# Fitting a minibinder to the sheet of an HMA domain

The binder covers a face of β-strands, an adjoining acidic loop and both chain ends of its target, an HMA domain-containing protein from Cytophagales. It is a 92-residue helical minibinder that meets this surface with helices 1 and 2. None of these binders has been made or tested; structures and outcomes alike are computed.

Target sequence: MSIILFVTNIQHSDLEMLGAVLGDIPGVVKWTIDLEDCDHVLRIVGNGVCSDMLQGKLNEAGFTCRRMLDS

Starting binder: DDEEERREKLLKYIKRLLKFLIKEVKNAKSEEEIEELIDDLIENMPVDEMDDELFNILEREYKELLKEEDLDSEAIKALEEAMERIKREFNQ

Predicted structure:
């Protein structure tokens, strides 16, 4: 499966909405977030998921995120 | 220096992949789940972008990360084997 990491502005108060957004995306199998780190890194594991599509969905929901490794 | 900046970004990224792997292995409920986690990590490791210096730093820091975690011997063995698999991919 593919692993995608995003640097985000996500906070504890956002976790319920984050779960709802990601749960509606076909192909997302699971996700984990590290809120103890200053980058608030979001890890997404999925099948056939596109990082550009994921970023677009997260931005639309009000989350600032960027791919941790662009190339 | 662009090469040094690229190495720092890549190291930070790979360390985050490995930190997530350690956490997932720590919470895994079976050897089969551990093998799946490691297979997925290796499939997504950007070995093509690594150089010798980065790999040496990564191997050293990974060993230190494993010592800091409260892991049982089976998890440590699997995670050390994961690094050996990454090394084999790097040397191809």

Each mutant is built on, and compared with, the running best. Substitutions always refer to the binder.

## Around the target's chain ends

Q: In the computational model, does L41A tighten or loosen the complex?

A: It tightens the modelled complex, and L41A is carried forward. Both leucine and alanine at this helix 2 position only graze target I3. However, binder L17 shifts from target L5 to I3, and binder R6 now rests against target L69 and hydrogen-bonds to the D70 backbone. The smaller side chain may let the helices settle more closely.

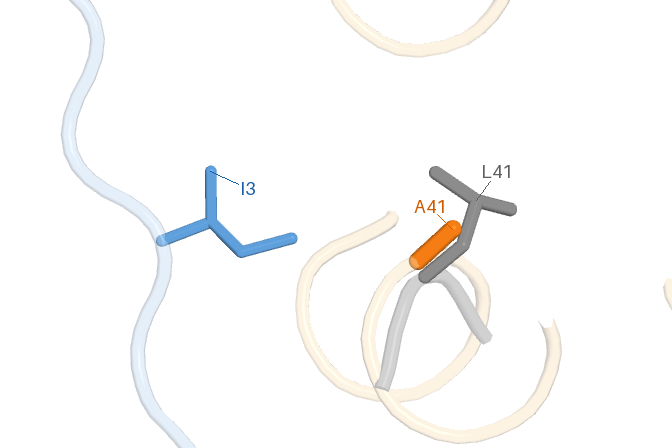
L41A near target I3, with the old side chain gray, the new one orange and target residues blue. The close-ups each come from a single predicted structure, whose polar contacts are dashed; the description keeps to bonds found in a majority of the models.

Q: Do R6V and E43A bring about stronger predicted binding than that of the running best?

A: No, predicted binding weakens greatly. In helix 1, valine loses the arginine's contacts with target L69 and D70. In helix 2, alanine cannot keep the glutamate's hydrogen bond to the target M1 backbone. Loosening both ends together may explain the drop, but neither substitution can be singled out.

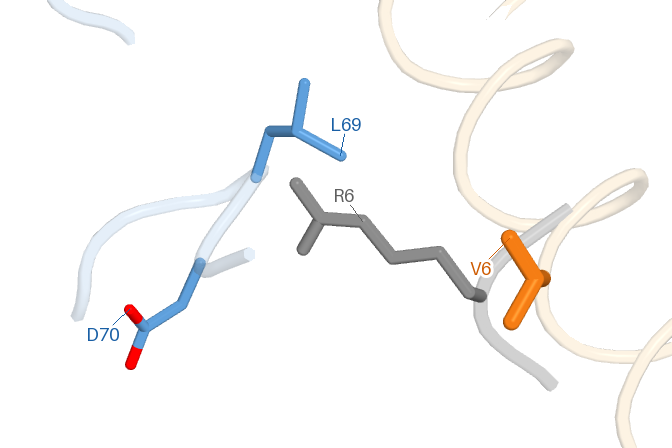
R6V with target L69 and D70.

Q: Does Y13K compromise predicted recognition of the target?

A: Yes, severely in the model. The helix 1 tyrosine lies against target L5, M68 and L69, whereas lysine reaches only the last two, and binder R6 loses its hold. A slim, charged chain is probably a poor replacement for a ring on this hydrophobic patch.

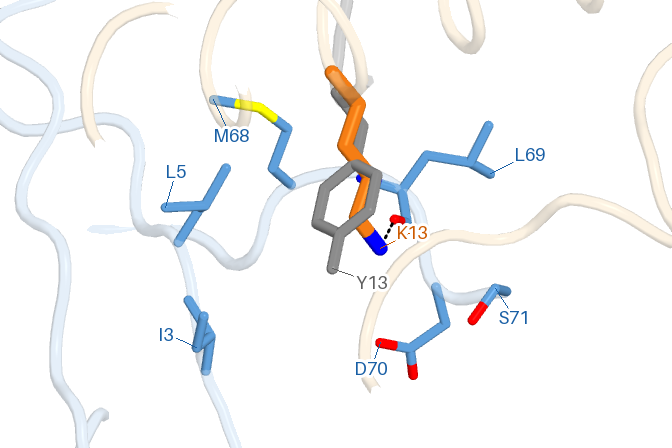
Y13K with target residues including L5, M68 and L69.

## Along helices 1 and 2

Q: Do K9R and L37P tighten or loosen the modelled complex?

A: Neither; it is about unchanged, and the running best stays. Binder K9 in helix 1 only brushes target L69, as binder L37 in helix 2 does target K30 and R43, and neither replacement makes a lasting contact. Binder R6 lets go while binder K12 gains a salt bridge to target D39, so the changes may offset each other.

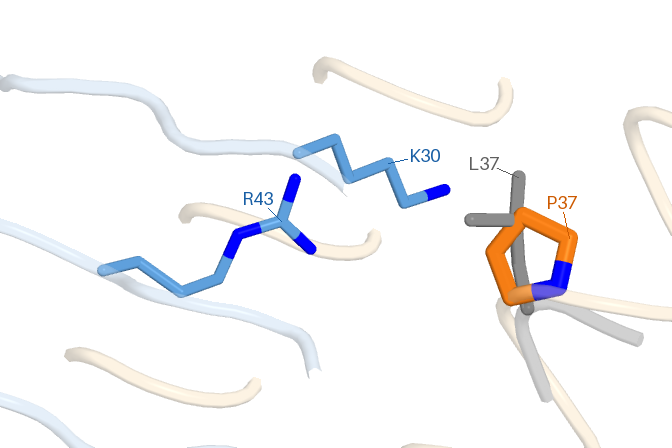
L37P with target K30 and R43.

Q: Does I14A bring about stronger predicted binding?

A: No; it roughly matches the running best, which is retained. Neither side chain at this helix 1 position engages the target, which may be why the trimming is tolerated.

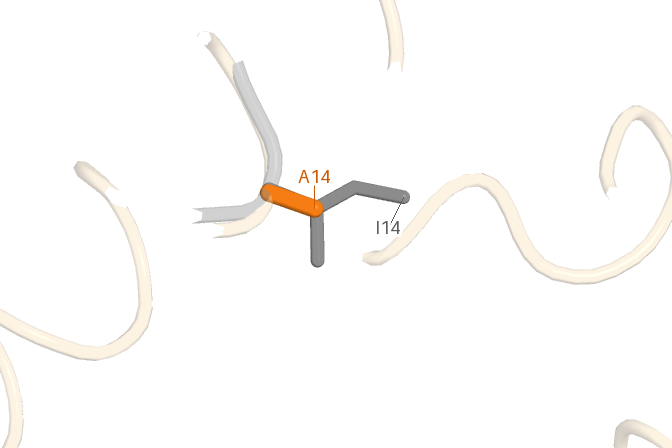
I14A, with no target residue close enough to draw.

Q: Do K19N and P46R compromise modelled recognition?

A: Yes, predicted recognition suffers. Neutral asparagine in helix 1 gives up the lysine's salt bridge to target D34. Arginine in the loop after helix 2 keeps the proline's contact with target L69 but brings a positive charge near target R67. Binder R6 and L10 also leave target L69. Lost attraction and added repulsion could both contribute.

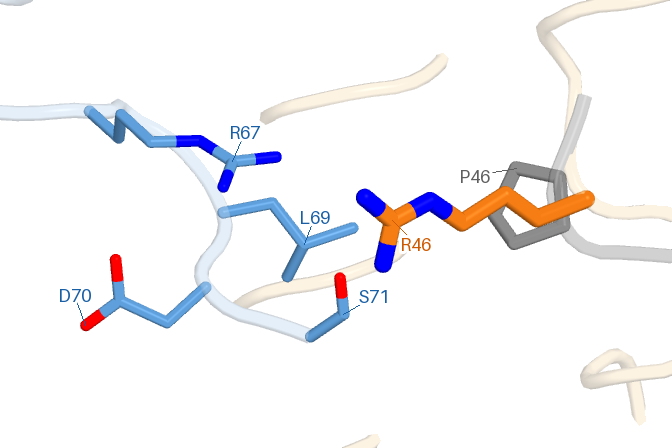
P46R with target R67, L69, D70 and S71.

Q: In the model, do R6F and E36K tighten or loosen the complex?

A: They loosen the modelled complex greatly. Phenylalanine only skims target L69 and cannot form the arginine's hydrogen bond to the D70 backbone. In helix 2, lysine grazes target M1 where glutamate had no regular partner, and binder D40 and E43 lose their hydrogen bonds to that residue's backbone. Again both ends are disturbed, and the blame cannot be divided.

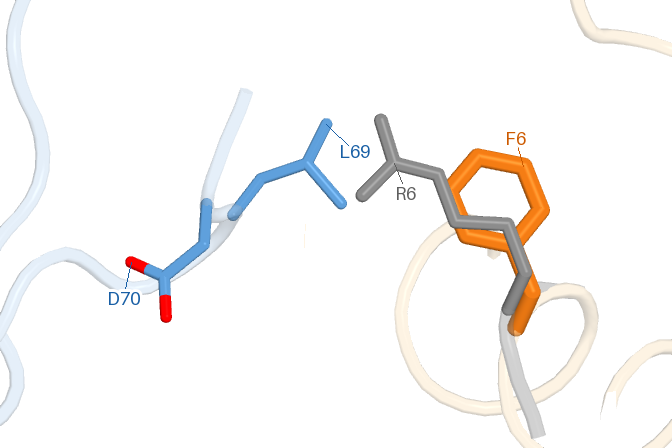
R6F with target L69 and D70.

## Across the sheet and its margins

Q: Do F20I and D40Y bring about stronger predicted binding?

A: No, predicted binding is far weaker, and the model cannot place this mutant reliably. Beforehand, binder F20 in helix 1 spans target L5, T32, D34, V41 and R43, while binder D40 in helix 2 hydrogen-bonds to the target M1 backbone. Losing the broad ring may matter, but the new contacts are unknown and the tyrosine could contribute too.

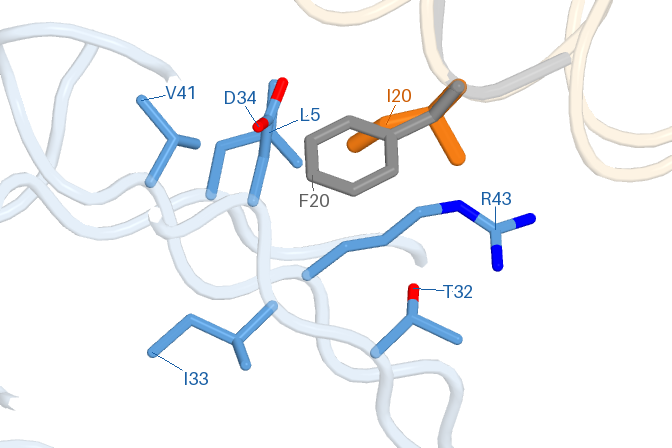
F20I laid onto the earlier design's pose, with target residues including L5, T32, V41 and R43.

Q: Do E24D and L37S compromise predicted recognition?

A: No, predicted recognition improves, and both join the running best. The helix 1 glutamate forms a salt bridge with target K30 alone; the shorter aspartate pairs with both K30 and R43. Serine replaces a leucine that merely brushed those two residues, and itself only grazes K30. A small polar neighbour may suit this charged cluster, though neither substitution is tried alone.

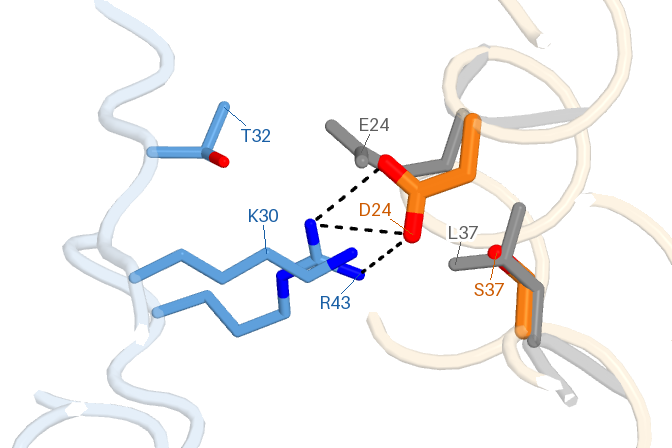
E24D and L37S with target K30, T32 and R43.

Q: Do E8K and E35K tighten or loosen the modelled complex?

A: Neither, and they are not kept. These positions in helices 1 and 2 have no stable target contact before or after, so their reversed charges probably have little to act on.

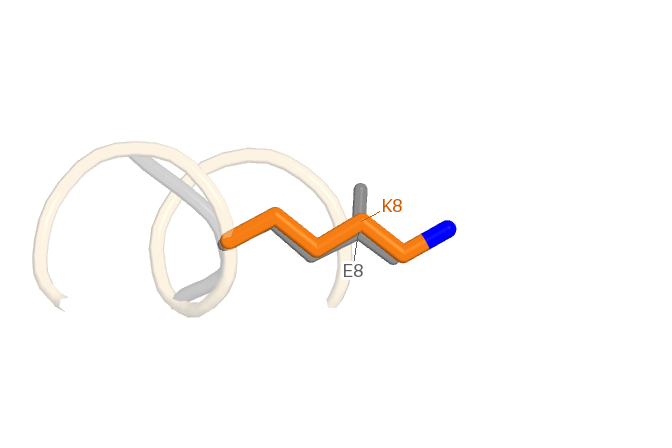
E8K, with no target residue within drawing range.

Q: Does D40I bring about stronger predicted binding?

A: No; it about equals the running best, which stands. Isoleucine trades the aspartate's contacts with target M1 for packing against target I3 and V45. Binder E43 loses its hydrogen bond and binder R6 detaches, so the new hydrophobic contact may simply balance the losses.

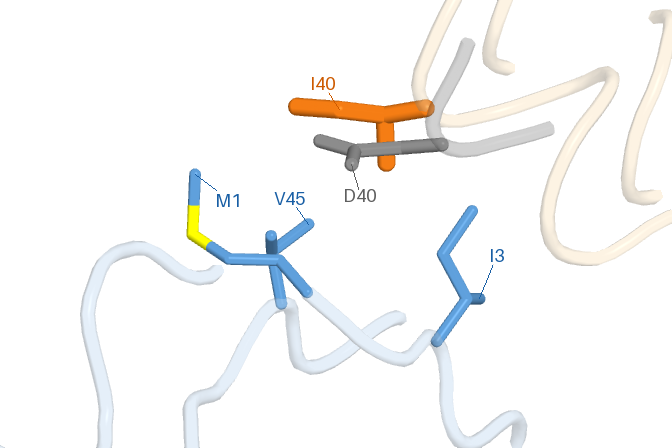
D40I with target M1, I3 and V45.

Q: Does K9A compromise modelled recognition?

A: No, predicted recognition is essentially unaffected, and K9A is not adopted. Alanine, like lysine, only brushes target L69, suggesting that this side chain contributes little.

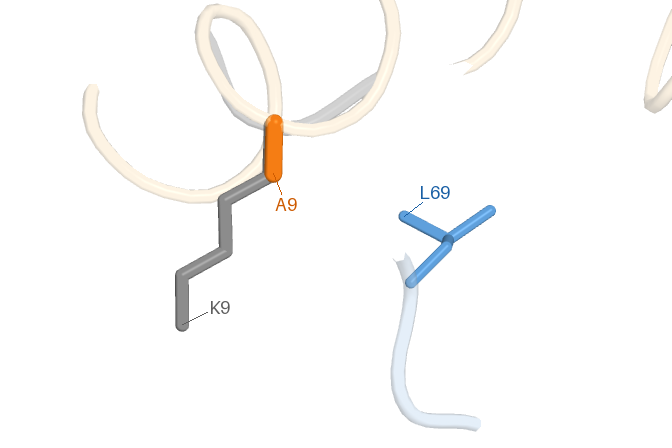
K9A with target L69.

## Behind and beside the contact face

Q: In the model, do R60K and A78Q tighten or loosen the complex?

A: Neither; the modelled complex is much the same, so the running best remains. These residues lie in helices 3 and 4, and neither old nor new side chains engage the target.

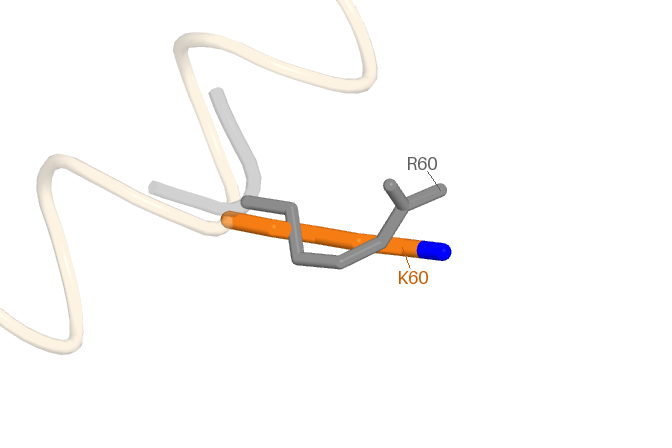
R60K, with no target residue near enough to show.

Q: Do E8K and D40I together bring about stronger predicted binding?

A: No; it stays level with the running best, and the pair is set aside. Binder position 8 still has no partner. Isoleucine lies against target M1, I3 and V45 without the aspartate's hydrogen bond, while binder R6 and L10 leave target L69. This resembles the apparent trade seen with D40I alone.

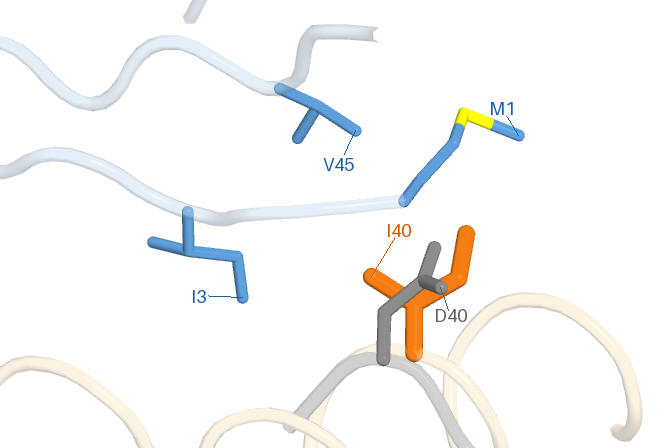
D40I with target M1, I3 and V45.

Q: Does L10A compromise predicted recognition?

A: Yes, the model shows poorer recognition. The helix 1 leucine sits against target L69, which alanine scarcely reaches, and binder R6 loses its contacts too. This exposed target leucine seems to favor a sizeable hydrophobic partner.

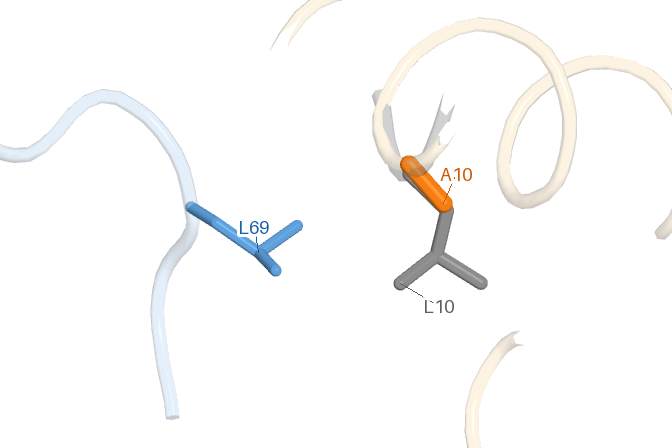
L10A with target L69.

Q: Does E61A tighten or loosen the modelled complex?

A: It loosens the modelled complex, although neither side chain at this helix 3 position engages the target. Binder R6 releases target L69 and D70, but it also does so in mutants that fare no worse, so the contacts leave this result unexplained.

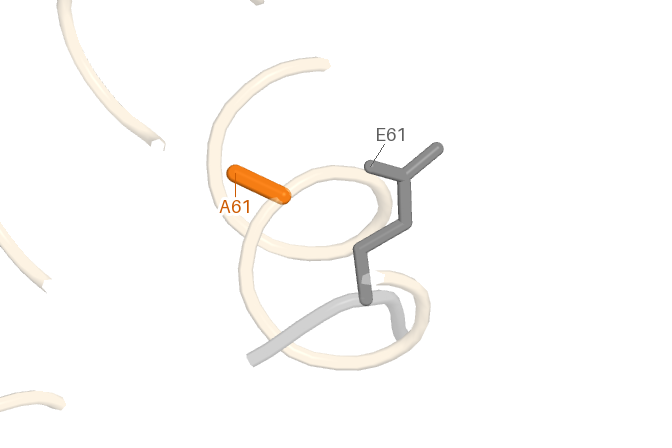
E61A, with no target residue close enough to draw.

## Helix 1 over the strands and acidic loop

Q: Do K12M and K23H bring about stronger predicted binding?

A: No; it is comparable, and the running best is kept. At binder position 12, a glancing contact with target M68 extends to D39. At position 23, one with target E36 moves to T32. Such marginal contacts probably carry little weight.

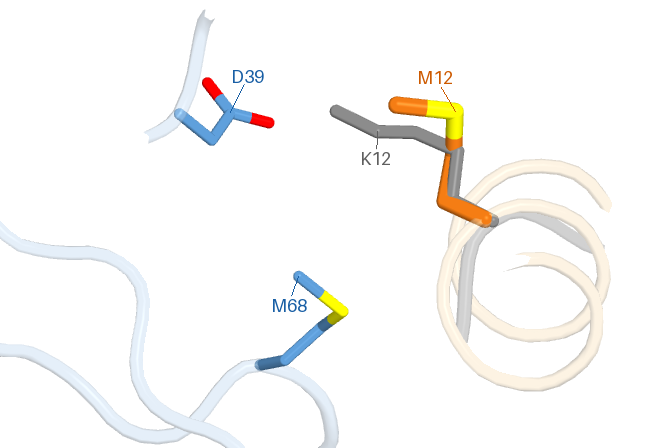
K12M with target D39 and M68.

Q: Does F20N compromise predicted recognition?

A: Yes, drastically in the model. Of the ring's partners, target L5, T32, D34, V41 and R43, asparagine keeps only R43. Binder K19 loses its salt bridge to target D34, and binder R6 detaches. With the F20I and D40Y result, this suggests that the sheet needs a broad, nonpolar side chain here.

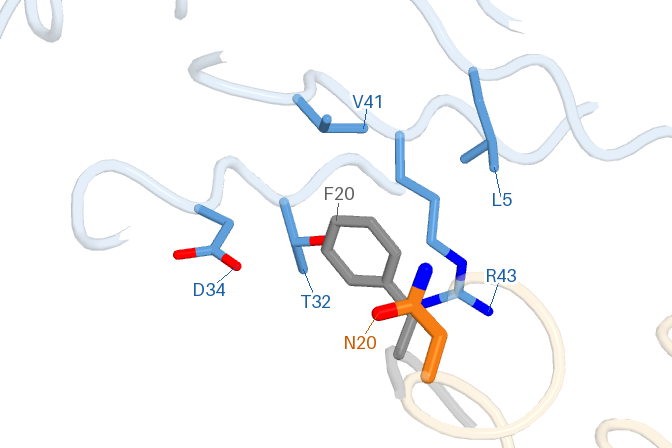
F20N with target L5, T32, D34, V41 and R43.

## What this surface asks of a binder

The overall best design carries L41A, E24D and L37S. It is predicted to bind far better than the starting binder, with a confidently modelled interface.

Final binder: DDEEERREKLLKYIKRLLKFLIKDVKNAKSEEEIEESIDDAIENMPVDEMDDELFNILEREYKELLKEEDLDSEAIKALEEAMERIKREFNQ

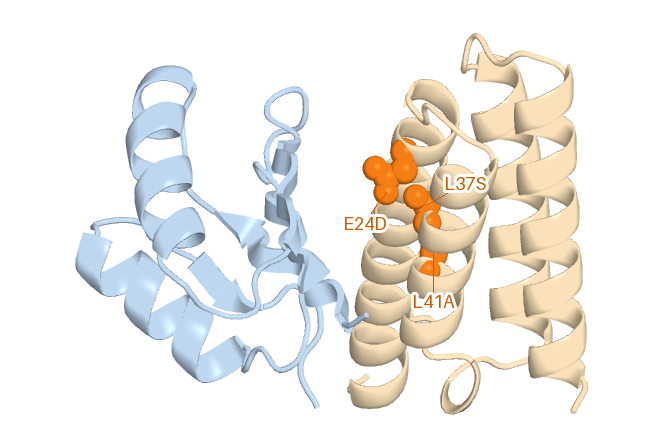
The whole final complex, target pale blue and binder pale orange, with side chains that differ from the start as orange spheres.

The predictions favor a hydrophobic centre: binder F20 across the sheet, Y13 over target L5, M68 and L69, and L10 against target L69. Around it they favor complementary charges, with binder D24 between target K30 and R43, and binder R16 and K19 facing target D34, which R16 pairs with alongside D37. Small side chains suit binder position 41 and, in combination with D24, position 37.

At the target's chain ends, binder R6 hydrogen-bonds to the D70 backbone, and binder D40, E43 and N44 to that of M1. Some of these bonds appear expendable, since D40I is tolerated, but both mutants that replace R6 alongside a helix 2 substitution fare far worse.

The predictions argue against shrinking the central hydrophobic residues or swapping either ring for a polar side chain. More tentatively, they discourage placing positive charge near target R67 while removing a salt bridge to D34. Substitutions away from the interface bring no predicted gain and, as E61A shows, can carry a cost.